Editing a nanobody against human PTPN20

PTPN20 is human tyrosine-protein phosphatase non-receptor type 20. The site considered here is built almost entirely from loops, with a small contribution from a helix. The binder is a 128-residue nanobody whose three variable loops, CDR1 to CDR3, rise from a conserved framework.

Target sequence: IMQEFMALELKNLPGEFNSGNQPSNREKNRYRDILPYDSTRVPLGKSKDYINASYIRIVNCGEEYFYIATQGPLLSTIDDFWQMVLENNSNVIAMITREIEGGIIKCYHYWPISLKKPLELKHFRVFLENYQILQYFIIRMFQVVEKSTGTSHSVKQLQFTKWPDHGTPASADSFIKYIRYARKSHLTGPMVVHCSAGIGRTGVFLCVDVVFCAIVKNCSFNIMDIVAQMREQRSGMVQTKEQYHFCYDIVLEV

Starting nanobody: QVQLQESGGGLVQPGGSLRLSCAASGFTFSDYAMSWVRQAPGEGREWVSSISSSGGSTYYADSVKGRFTIARDNVKNTLYLLMDSLKSDDTAVYYCAKEGLYLEYGDYSPLEGYFDYWGQGTQVTVSS

Predicted starting complex, target first:
Amino acid sequence: IMQEFMALELKNLPGEFNSGNQPSNREKNRYRDILPYDSTRVPLGKSKDYINASYIRIVNCGEEYFYIATQGPLLSTIDDFWQMVLENNSNVIAMITREIEGGIIKCYHYWPISLKKPLELKHFRVFLENYQILQYFIIRMFQVVEKSTGTSHSVKQLQFTKWPDHGTPASADSFIKYIRYARKSHLTGPMVVHCSAGIGRTGVFLCVDVVFCAIVKNCSFNIMDIVAQMREQRSGMVQTKEQYHFCYDIVLEV
Amino acid sequence: QVQLQESGGGLVQPGGSLRLSCAASGFTFSDYAMSWVRQAPGEGREWVSSISSSGGSTYYADSVKGRFTIARDNVKNTLYLLMDSLKSDDTAVYYCAKEGLYLEYGDYSPLEGYFDYWGQGTQVTVSS
């Protein structure tokens, strides 16, 4: 396990970050040095505007698993986030962070607080239709309406609330149930997955989801290969050796 | 200022031995895990060995296991790599690398990556 992680860390990957580094786009990044590659970034609209988000396509046993890995939205990027979700026809958002952890803002509260009052954005109106608070995660059902067209789209957000401030969960069981529920909820478009930076916990989620799908299909899998594929498409996916080891720990528990 | 200075490289015959040293300054050495990474001519970087902050746990690449020994002296702030039974395939520049204190983003800067500081390297050449 250690040798695999170190090999991934030492691999030189070609890629550029010109779009995220443009002065006009710097304020759209939660962390100035965690940027999408130009080649895999998610464009917004016909002008291909910038958002800190990456398309991730993982191939295993001839099957392709499609995701958007992204940072936790900023106040200034909430409209962009919902535009991305709508334009890619995504129906699942997996949020693997609390809004504030250890006194540090990890993600802006980008959804409506109550069932009665929608979130009014520049181009969208987001309604909270229902929610359910479970032991390990919160399920929220949204209807997102684009103001100019009246087009609407149903989105399920799944917020995992039990990731510790430091390290990885002591028990894999809760995270396993979360991932399986997210996969079962998927209907359309790439699954949108984020934590704070969109690389650490997000990388663990993607890796384990692919492994679970492989197990269901009685297919082989290679965690090192899955993580390598992700890192080619978004820099630094699965940030720490502890997170990498956790991917193996989860697989052994199943 | 974090500084890592490697020494002890040189020319050695196959089957020979060398001891590499890495003098560390500018940080609390005993708080951090340390690694040796090597790069052969025309090749990518290869992880060689790691040691925990206390020295209680050591890890080796399969290519060097049983031949190389990593050690540290937290009083002298020095990392060591004892290399025995050297082969021509061990010819490389050897780098001392410091791991960040990292549990997840928020504990260290994302600018630094997993290895946040590197030494200048010391050349080891194994040839007859």
């Amino acid at each position: 396990i250690m040798q695999e992680f170190m090999a991934l860390e030492l691999k030189n990957l070609p890629g550029e970050f010109n779009s995220g580094n443009q002065p006009s786009n710097r304020e759209k990044n939660r962390y100035r040095d965690i940027l999408p590659y130009d080649s895999t970034r998610v464009p917004l609209g016909k002008s291909k505007d910038y958002i800190n988000a990456s398309y991730i396509r993982i191939v295993n046993c001839g099957e392709e698993y499609f995701y958007i890995a992204t940072q936790g939205p900023l106040l200034s990027t909430i409209d962009d986030f919902w535009q991305m979700v709508l334009e890619n026809n995504s129906n699942v958002i997996a949020m693997i962070t609390r809004e504030i952890e250890g006194g540090i803002i990890k993600c802006y509260h980008y959804w409506p607080i109550s069932l009665k009052k929608p979130l009014e954005l520049k181009h969208f109106r987001v309604f909270l239709e229902n929610y359910q608070i479970l032991q390990y995660f919160i399920i929220r059902m949204f209807q997102v309406v684009e103001k100019s067209t009246g087009t609407s789209h149903s989105v399920k957000q799944l917020q995992f609330t039990k990731w510790p401030d430091h390290g990885t969960p002591a028990s894999a069981d809760s995270f396993i149930k979360y991932i399986r529920y997210a996969r079962k909820s998927h209907l359309t478009g790439p699954m949108v997955v984020h934590c704070s930076a969109g690389i650490g916990r997000t990388g663990v989620f993607l890796c384990v989801d692919v492994v679970f799908c492989a197990i269901v299909k009685n297919c082989s899998f290679n965690i090192m290969d899955i993580v390598a594929q992700m890192r080619e498409q978004r820099s630094g996916m699965v940030q720490t050796k502890e997170q990498y080891h956790f991917c193996y720990d989860i697989v052994l528990e199943v | 200022q974090v500084q890592l200075q490697e020494s002890g490289g040189g020319l050695v015959q196959p089957g020979g031995s060398l001891r590499l040293s890495c003098a560390a300054s500018g940080f609390t050495f005993s708080d951090y895990a340390m690694s040796w990474v090597r790069q052969a001519p025309g090749e990518g970087r290869e992880w060689v060995s790691s040691i925990s902050s206390s020295g209680g746990s050591t890890y080796y690449a399969d290519s060097v296991k049983g031949r190389f020994t990593i050690a540290r002296d937290n009083v002298k702030n020095t990392l060591y790599l004892l290399m025995d039974s050297l082969k021509s395939d061990d010819t490389a520049v050897y780098y001392c690398a410091k791991e960040g204190l990292y549990l997840e983003y928020g504990d260290y800067s994302p600018l630094e990556g997993y290895f946040d500081y590197w030494g200048q390297g010391t050349q080891v050449t194994v040839s007859s």

All structures and binding changes are computed predictions, not laboratory measurements. Residues are numbered sequentially along each chain, without an antibody scheme. Each step edits the best binder so far, called the incumbent. The first incumbent is the starting nanobody, which cannot be placed reliably on the target.

The first step is Y105I in CDR3, where the tyrosine has no dependable contacts to describe. If this edit is made, predicted binding is comparable, and just as poor. Exchanging the ring for a branched aliphatic chain leaves the placement uncertain, and the starting design stays.

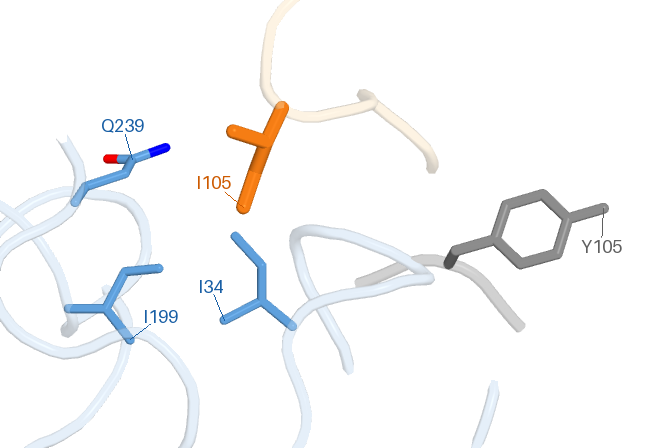
Y105I near target I34, I199 and Q239, with the old binder laid onto the new pose, the old side chain gray, the new one orange and target residues blue. In every panel, a dashed line is a polar contact in that particular model; the description keeps to bonds found in a majority of the models.

The second step pairs E99Y with Y102H, both in CDR3 and again without known partners. Together they render the binder stickier toward the target in the prediction, and the variant becomes the incumbent. Binder Y99 lies against target G103 and I105 and hydrogen-bonds to the G103 backbone. Binder H102 rests on target R26 and forms a backbone hydrogen bond with R32. The loop seems to gain footholds on separate parts of the site, although neither edit can be credited alone.

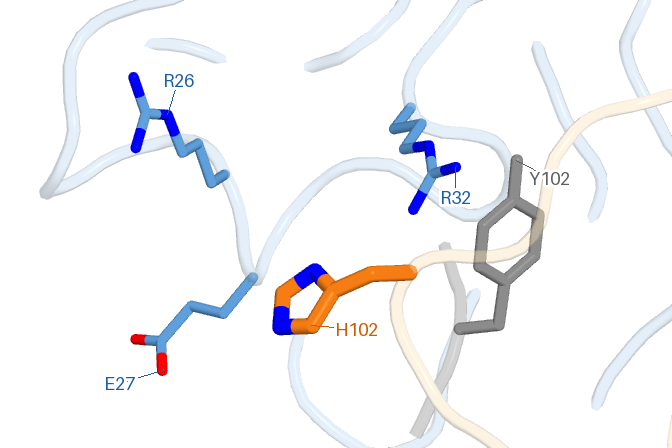
Y102H with target R26, E27 and R32, the old binder overlaid on the new pose.

The third step combines L101S, L103I and E112K in CDR3. Of the old residues, only L103 steadily engages the target, leaning on its Y31 and bonding backbone to backbone with its R32. Once these edits are introduced, the nanobody is predicted to be a far weaker binder, and they are dropped. No reliable pose survives. Isoleucine branches close to the main chain and may disturb the backbone pairing, but the other edits could also reshape the loop.

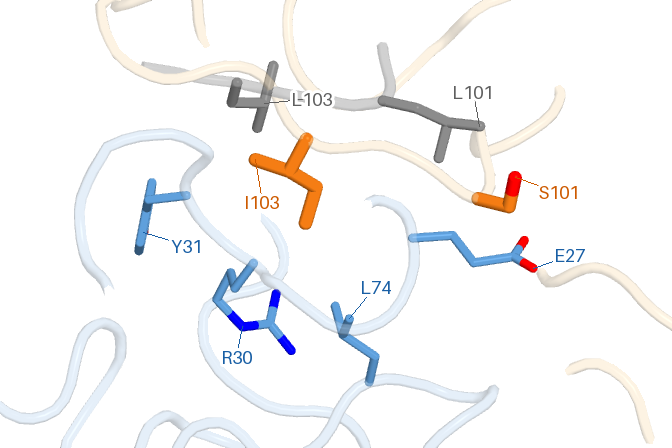
L103I and L101S with target E27, R30, Y31 and L74.

The fourth step makes H102K and Y105L. Binder H102 touches target R26 and R32, while binder Y105 nestles among target Y31, I34, A197, I199 and Q239, hydrogen-bonding to Q239 and through its backbone to D33. When binding is modelled, the variant binds far less strongly than the incumbent. Its position becomes uncertain, plausibly because leucine supplies neither the broad ring nor the hydroxyl suited to this partly hydrophobic pocket. Lysine beside target arginines may add repulsion.

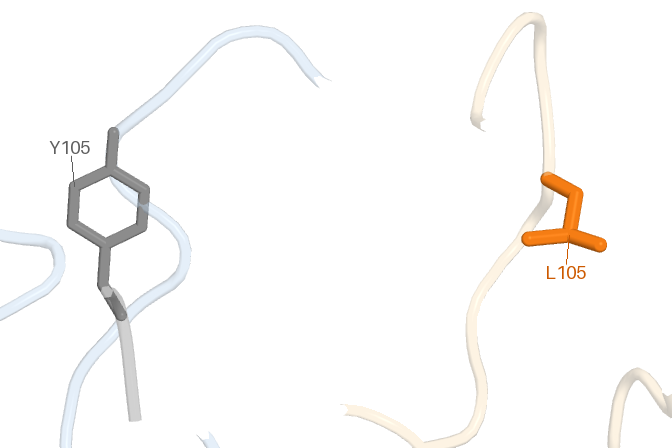
Y105L, the old binder overlaid on the new pose, with no target residue near enough to draw.

The fifth step joins the reversion Y99E to D107Y in CDR3. Binder Y99 sits on target G103 and I105, whereas binder D107 only grazes target Q239 and T240. Relative to the incumbent, the pair makes the predicted interaction far weaker. There are no trustworthy new contacts to show which edit is responsible.

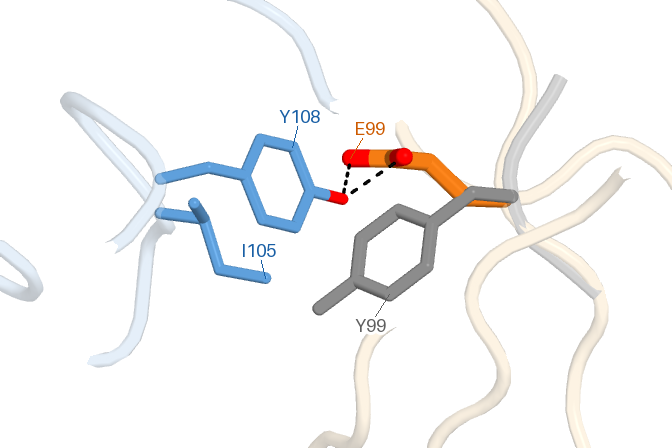
Y99E with target I105 and Y108, the old binder overlaid on the new pose.

The sixth step couples Y99E with L103F, replacing both that tyrosine and the leucine beside target Y31 and R32. Swapping in these residues is expected to leave a weaker binder. The complex is again ill defined. A phenyl ring may fit poorly where the backbones meet, although this variant does not isolate it.

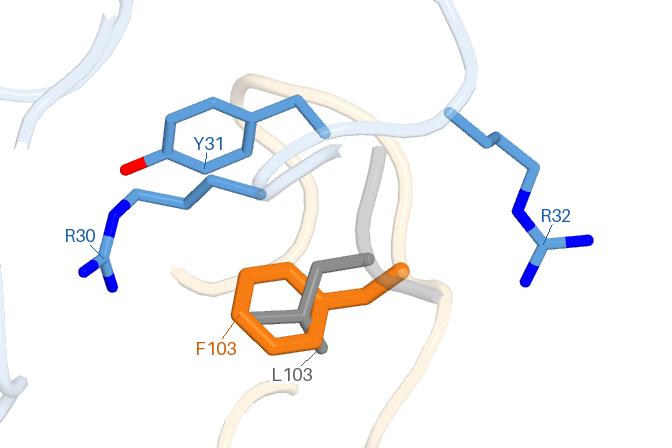
L103F with target R30, Y31 and R32.

The seventh step tries Y99E with G106S, at a CDR3 glycine that has no lasting target contact. If these edits are made, predicted binding is poorer, so the incumbent stands. No dependable pose emerges. Serine might restrict a turn that glycine permits, but no contacts establish this.

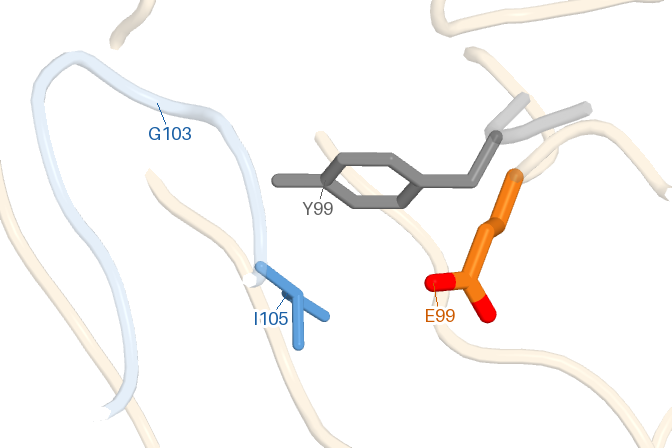
Y99E with target G103 and I105.

The eighth step combines Y99E with S52T in CDR2. The tyrosine still contacts target G103 and I105, and the serine has no consistent partner. The pair renders the modelled binder far stickier and is carried forward. Binder T52 now presses against target Y108, while binder E99 merely brushes target I105. Elsewhere, binder E104 meets target D33, binder Y108 and L111 close on target I104, and binder W47 leaves target G102. These scattered changes suggest a resettled interface with more hydrophobic packing. Since Y99E accompanies both losses and a gain, its companion edits appear to matter greatly.

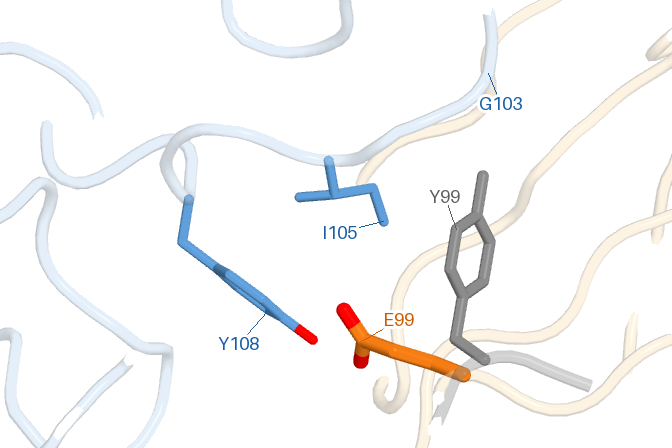
Y99E with target G103, I105 and Y108.

The ninth step makes T52S, S53Y and S57Y in CDR2. Binder T52 contacts target Y108, binder S53 skims target L75, and binder S57 just reaches target E99 and H109. Once the edits are introduced, the nanobody becomes a far weaker binder in the prediction, and they are discarded. It has no reliable placement. Two added rings could crowd this short loop, though the cause remains unresolved.

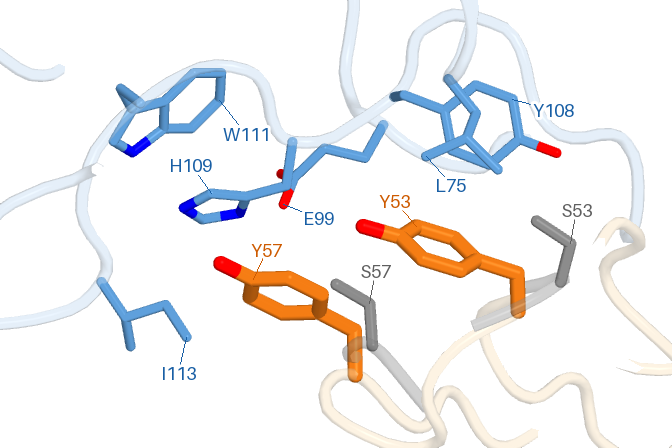
S57Y and S53Y with target L75, E99, Y108, H109, W111 and I113.

The tenth step repeats T52S and S57Y, from the same starting contacts, with D31R in CDR1 and L101S in CDR3, where neither old residue steadily touches the target. In the computed assessment, this variant binds more strongly than the incumbent and replaces it. Binder Y57 spreads across target L75, Y108 and H109 and hydrogen-bonds to the H109 backbone. Binder S52 retains target Y108, while binder R31 and S101 find no lasting partners. Binder Y59 gains target I105, and binder L103 loses its packing with target Y31. The new ring probably fills space that serine left open. This casts suspicion on S53Y in the preceding step, although D31R and L101S also distinguish the variants.

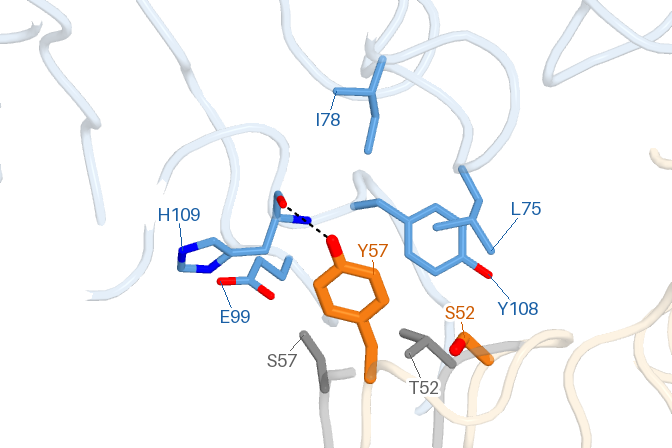
S57Y and T52S with target L75, I78, E99, Y108 and H109.

The eleventh step makes H102Q and Y114V in CDR3. Binder H102 lies along target R32, and binder Y114 covers target I104 while hydrogen-bonding to the target I105 backbone. Relative to the incumbent, these edits make the modelled interaction far weaker. The pose becomes unreliable. Valine lacks the reach and hydroxyl of tyrosine, a plausible cause, but losing the histidine ring may matter too.

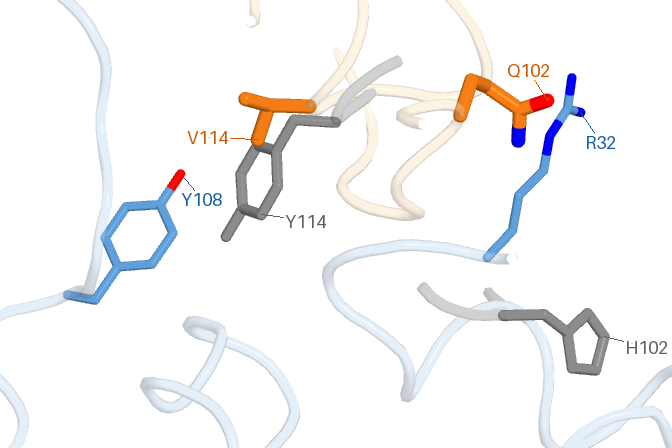
Y114V and H102Q with target R32 and Y108, the old binder overlaid on the new pose.

The twelfth step combines the framework edit A61E with G106D and D107S. Binder A61 and G106 lack steady contacts, and binder D107 lightly touches target H166. Swapping in all three is predicted to leave a weaker binder. Binder E61 has no stable partner, S107 grazes target Q239, and binder D106 approaches target D33, where like charges may repel. Binder L103 regains target Y31, but binder E104 loses a salt bridge to target R32, binder Y108 leaves target I104, and binder S109 loses a hydrogen bond to target H166.

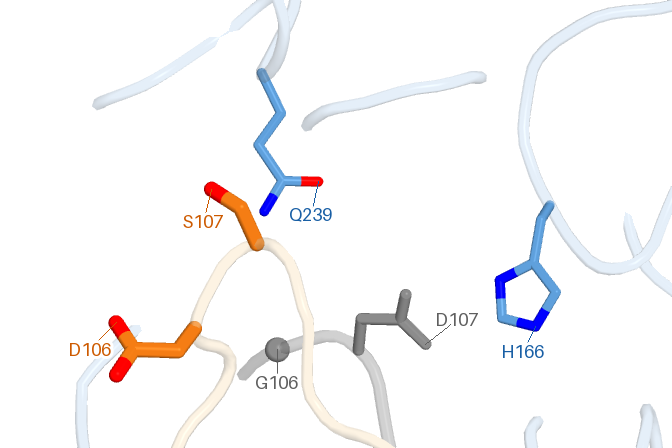
G106D and D107S with target H166 and Q239.

The thirteenth step applies only G106D and D107S to the same marginally engaged positions. If these edits are made, predicted binding is slightly poorer. Binder D106 now hydrogen-bonds to target Q239, and binder S107 has no lasting contact. Binder E104 escapes the like charge of target D33, but binder Y105 and Y108 lose target I199 and I104 respectively, which may outweigh the polar gains. The milder loss suggests that A61E was a burden in the previous variant, though no contact of its own explains why.

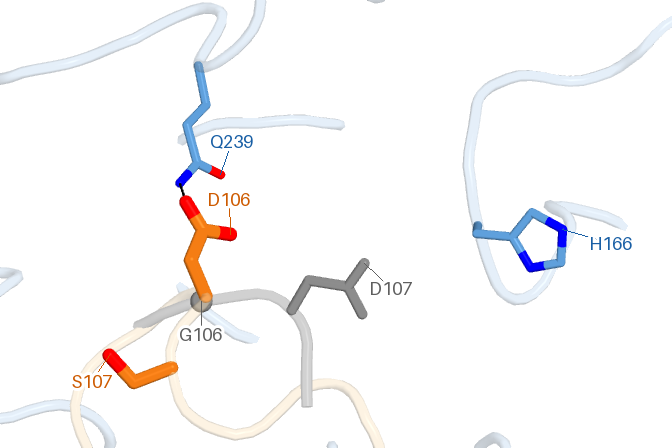
G106D and D107S beside target H166 and Q239.

The fourteenth step makes S50D and S52M in CDR2. Binder S50 skims target I100 and G103, and binder S52 abuts target Y108. Once these are introduced, the nanobody is expected to be a far weaker binder. It cannot be placed with confidence. A charge beside a hydrophobic patch, or a long chain where serine and threonine both fit, could account for this.

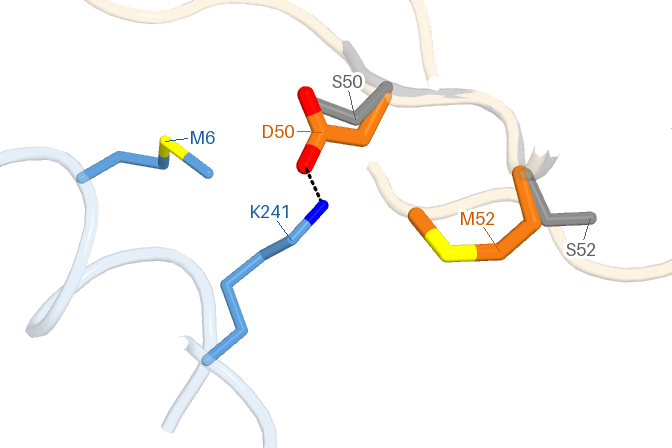
S50D and S52M with target M6 and K241, the old binder overlaid on the new pose.

The fifteenth step makes G106A and D107E, replacing the unengaged glycine and the aspartate bordering target H166. When binding is computed, the variant binds about as strongly as the incumbent, which is retained. Binder A106 brushes target Q239, and binder E107 forms a salt bridge with target R201, rests on T240 and hydrogen-bonds to Q243. Binder L103 regains target Y31 and binder Y108 reaches target H166. However, binder Y108 and L111 leave target I104, and binder S109 loses its bond to H166. The gains and losses appear to cancel.

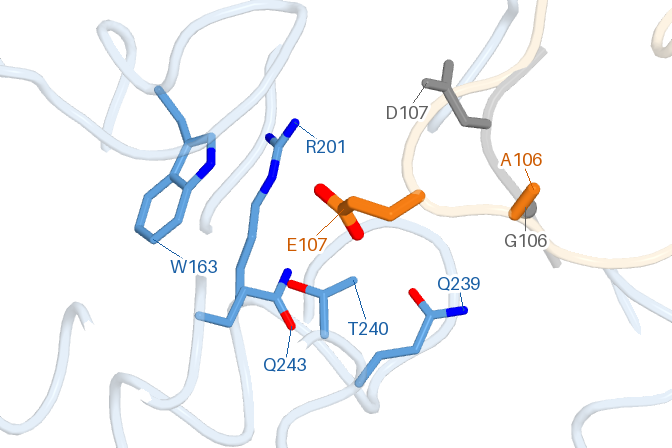
D107E and G106A with target W163, R201, Q239, T240 and Q243, the old binder overlaid on the new pose.

The best design is therefore that of the tenth step. It carries D31R, S57Y, L101S and Y102H, with positions 52 and 99 restored to their starting residues. Its interface is confidently modelled, and it is predicted to bind far better than the start.

Final nanobody: QVQLQESGGGLVQPGGSLRLSCAASGFTFSRYAMSWVRQAPGEGREWVSSISSSGGYTYYADSVKGRFTIARDNVKNTLYLLMDSLKSDDTAVYYCAKEGSHLEYGDYSPLEGYFDYWGQGTQVTVSS

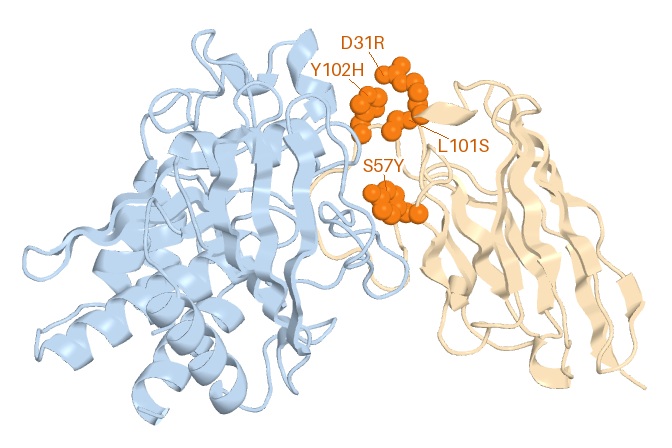
The final complex, with the target pale blue, the binder pale orange and side chains that differ from the start as orange spheres.

The predictions favor a binder that combines aromatic packing with hydrogen bonds to the target's loop backbones. In CDR3, they favor histidine at 102 and glutamate at 104 against target R32, leucine at 103 pairing with its backbone, and tyrosine at 105 in the pocket around target Y31, I199 and Q239. Binder Y108, L111 and Y114 provide hydrophobic cover for target I104, while binder S109 bonds to target H166. In CDR2, they favor tyrosine at 57 and a small hydroxyl residue at 52 beside target Y108, supported by the framework aromatics W47 and Y59 on target I100.

Because most edits came in groups, the cautions are tentative. The predictions disfavor replacing the rings at binder positions 102, 105 and 114, altering L103, adding bulk at 52 or 53, and placing acids at 50, 61 or 106. New polar contacts from positions 106 and 107 bring no predicted advantage in variants that also give up packing on target I104.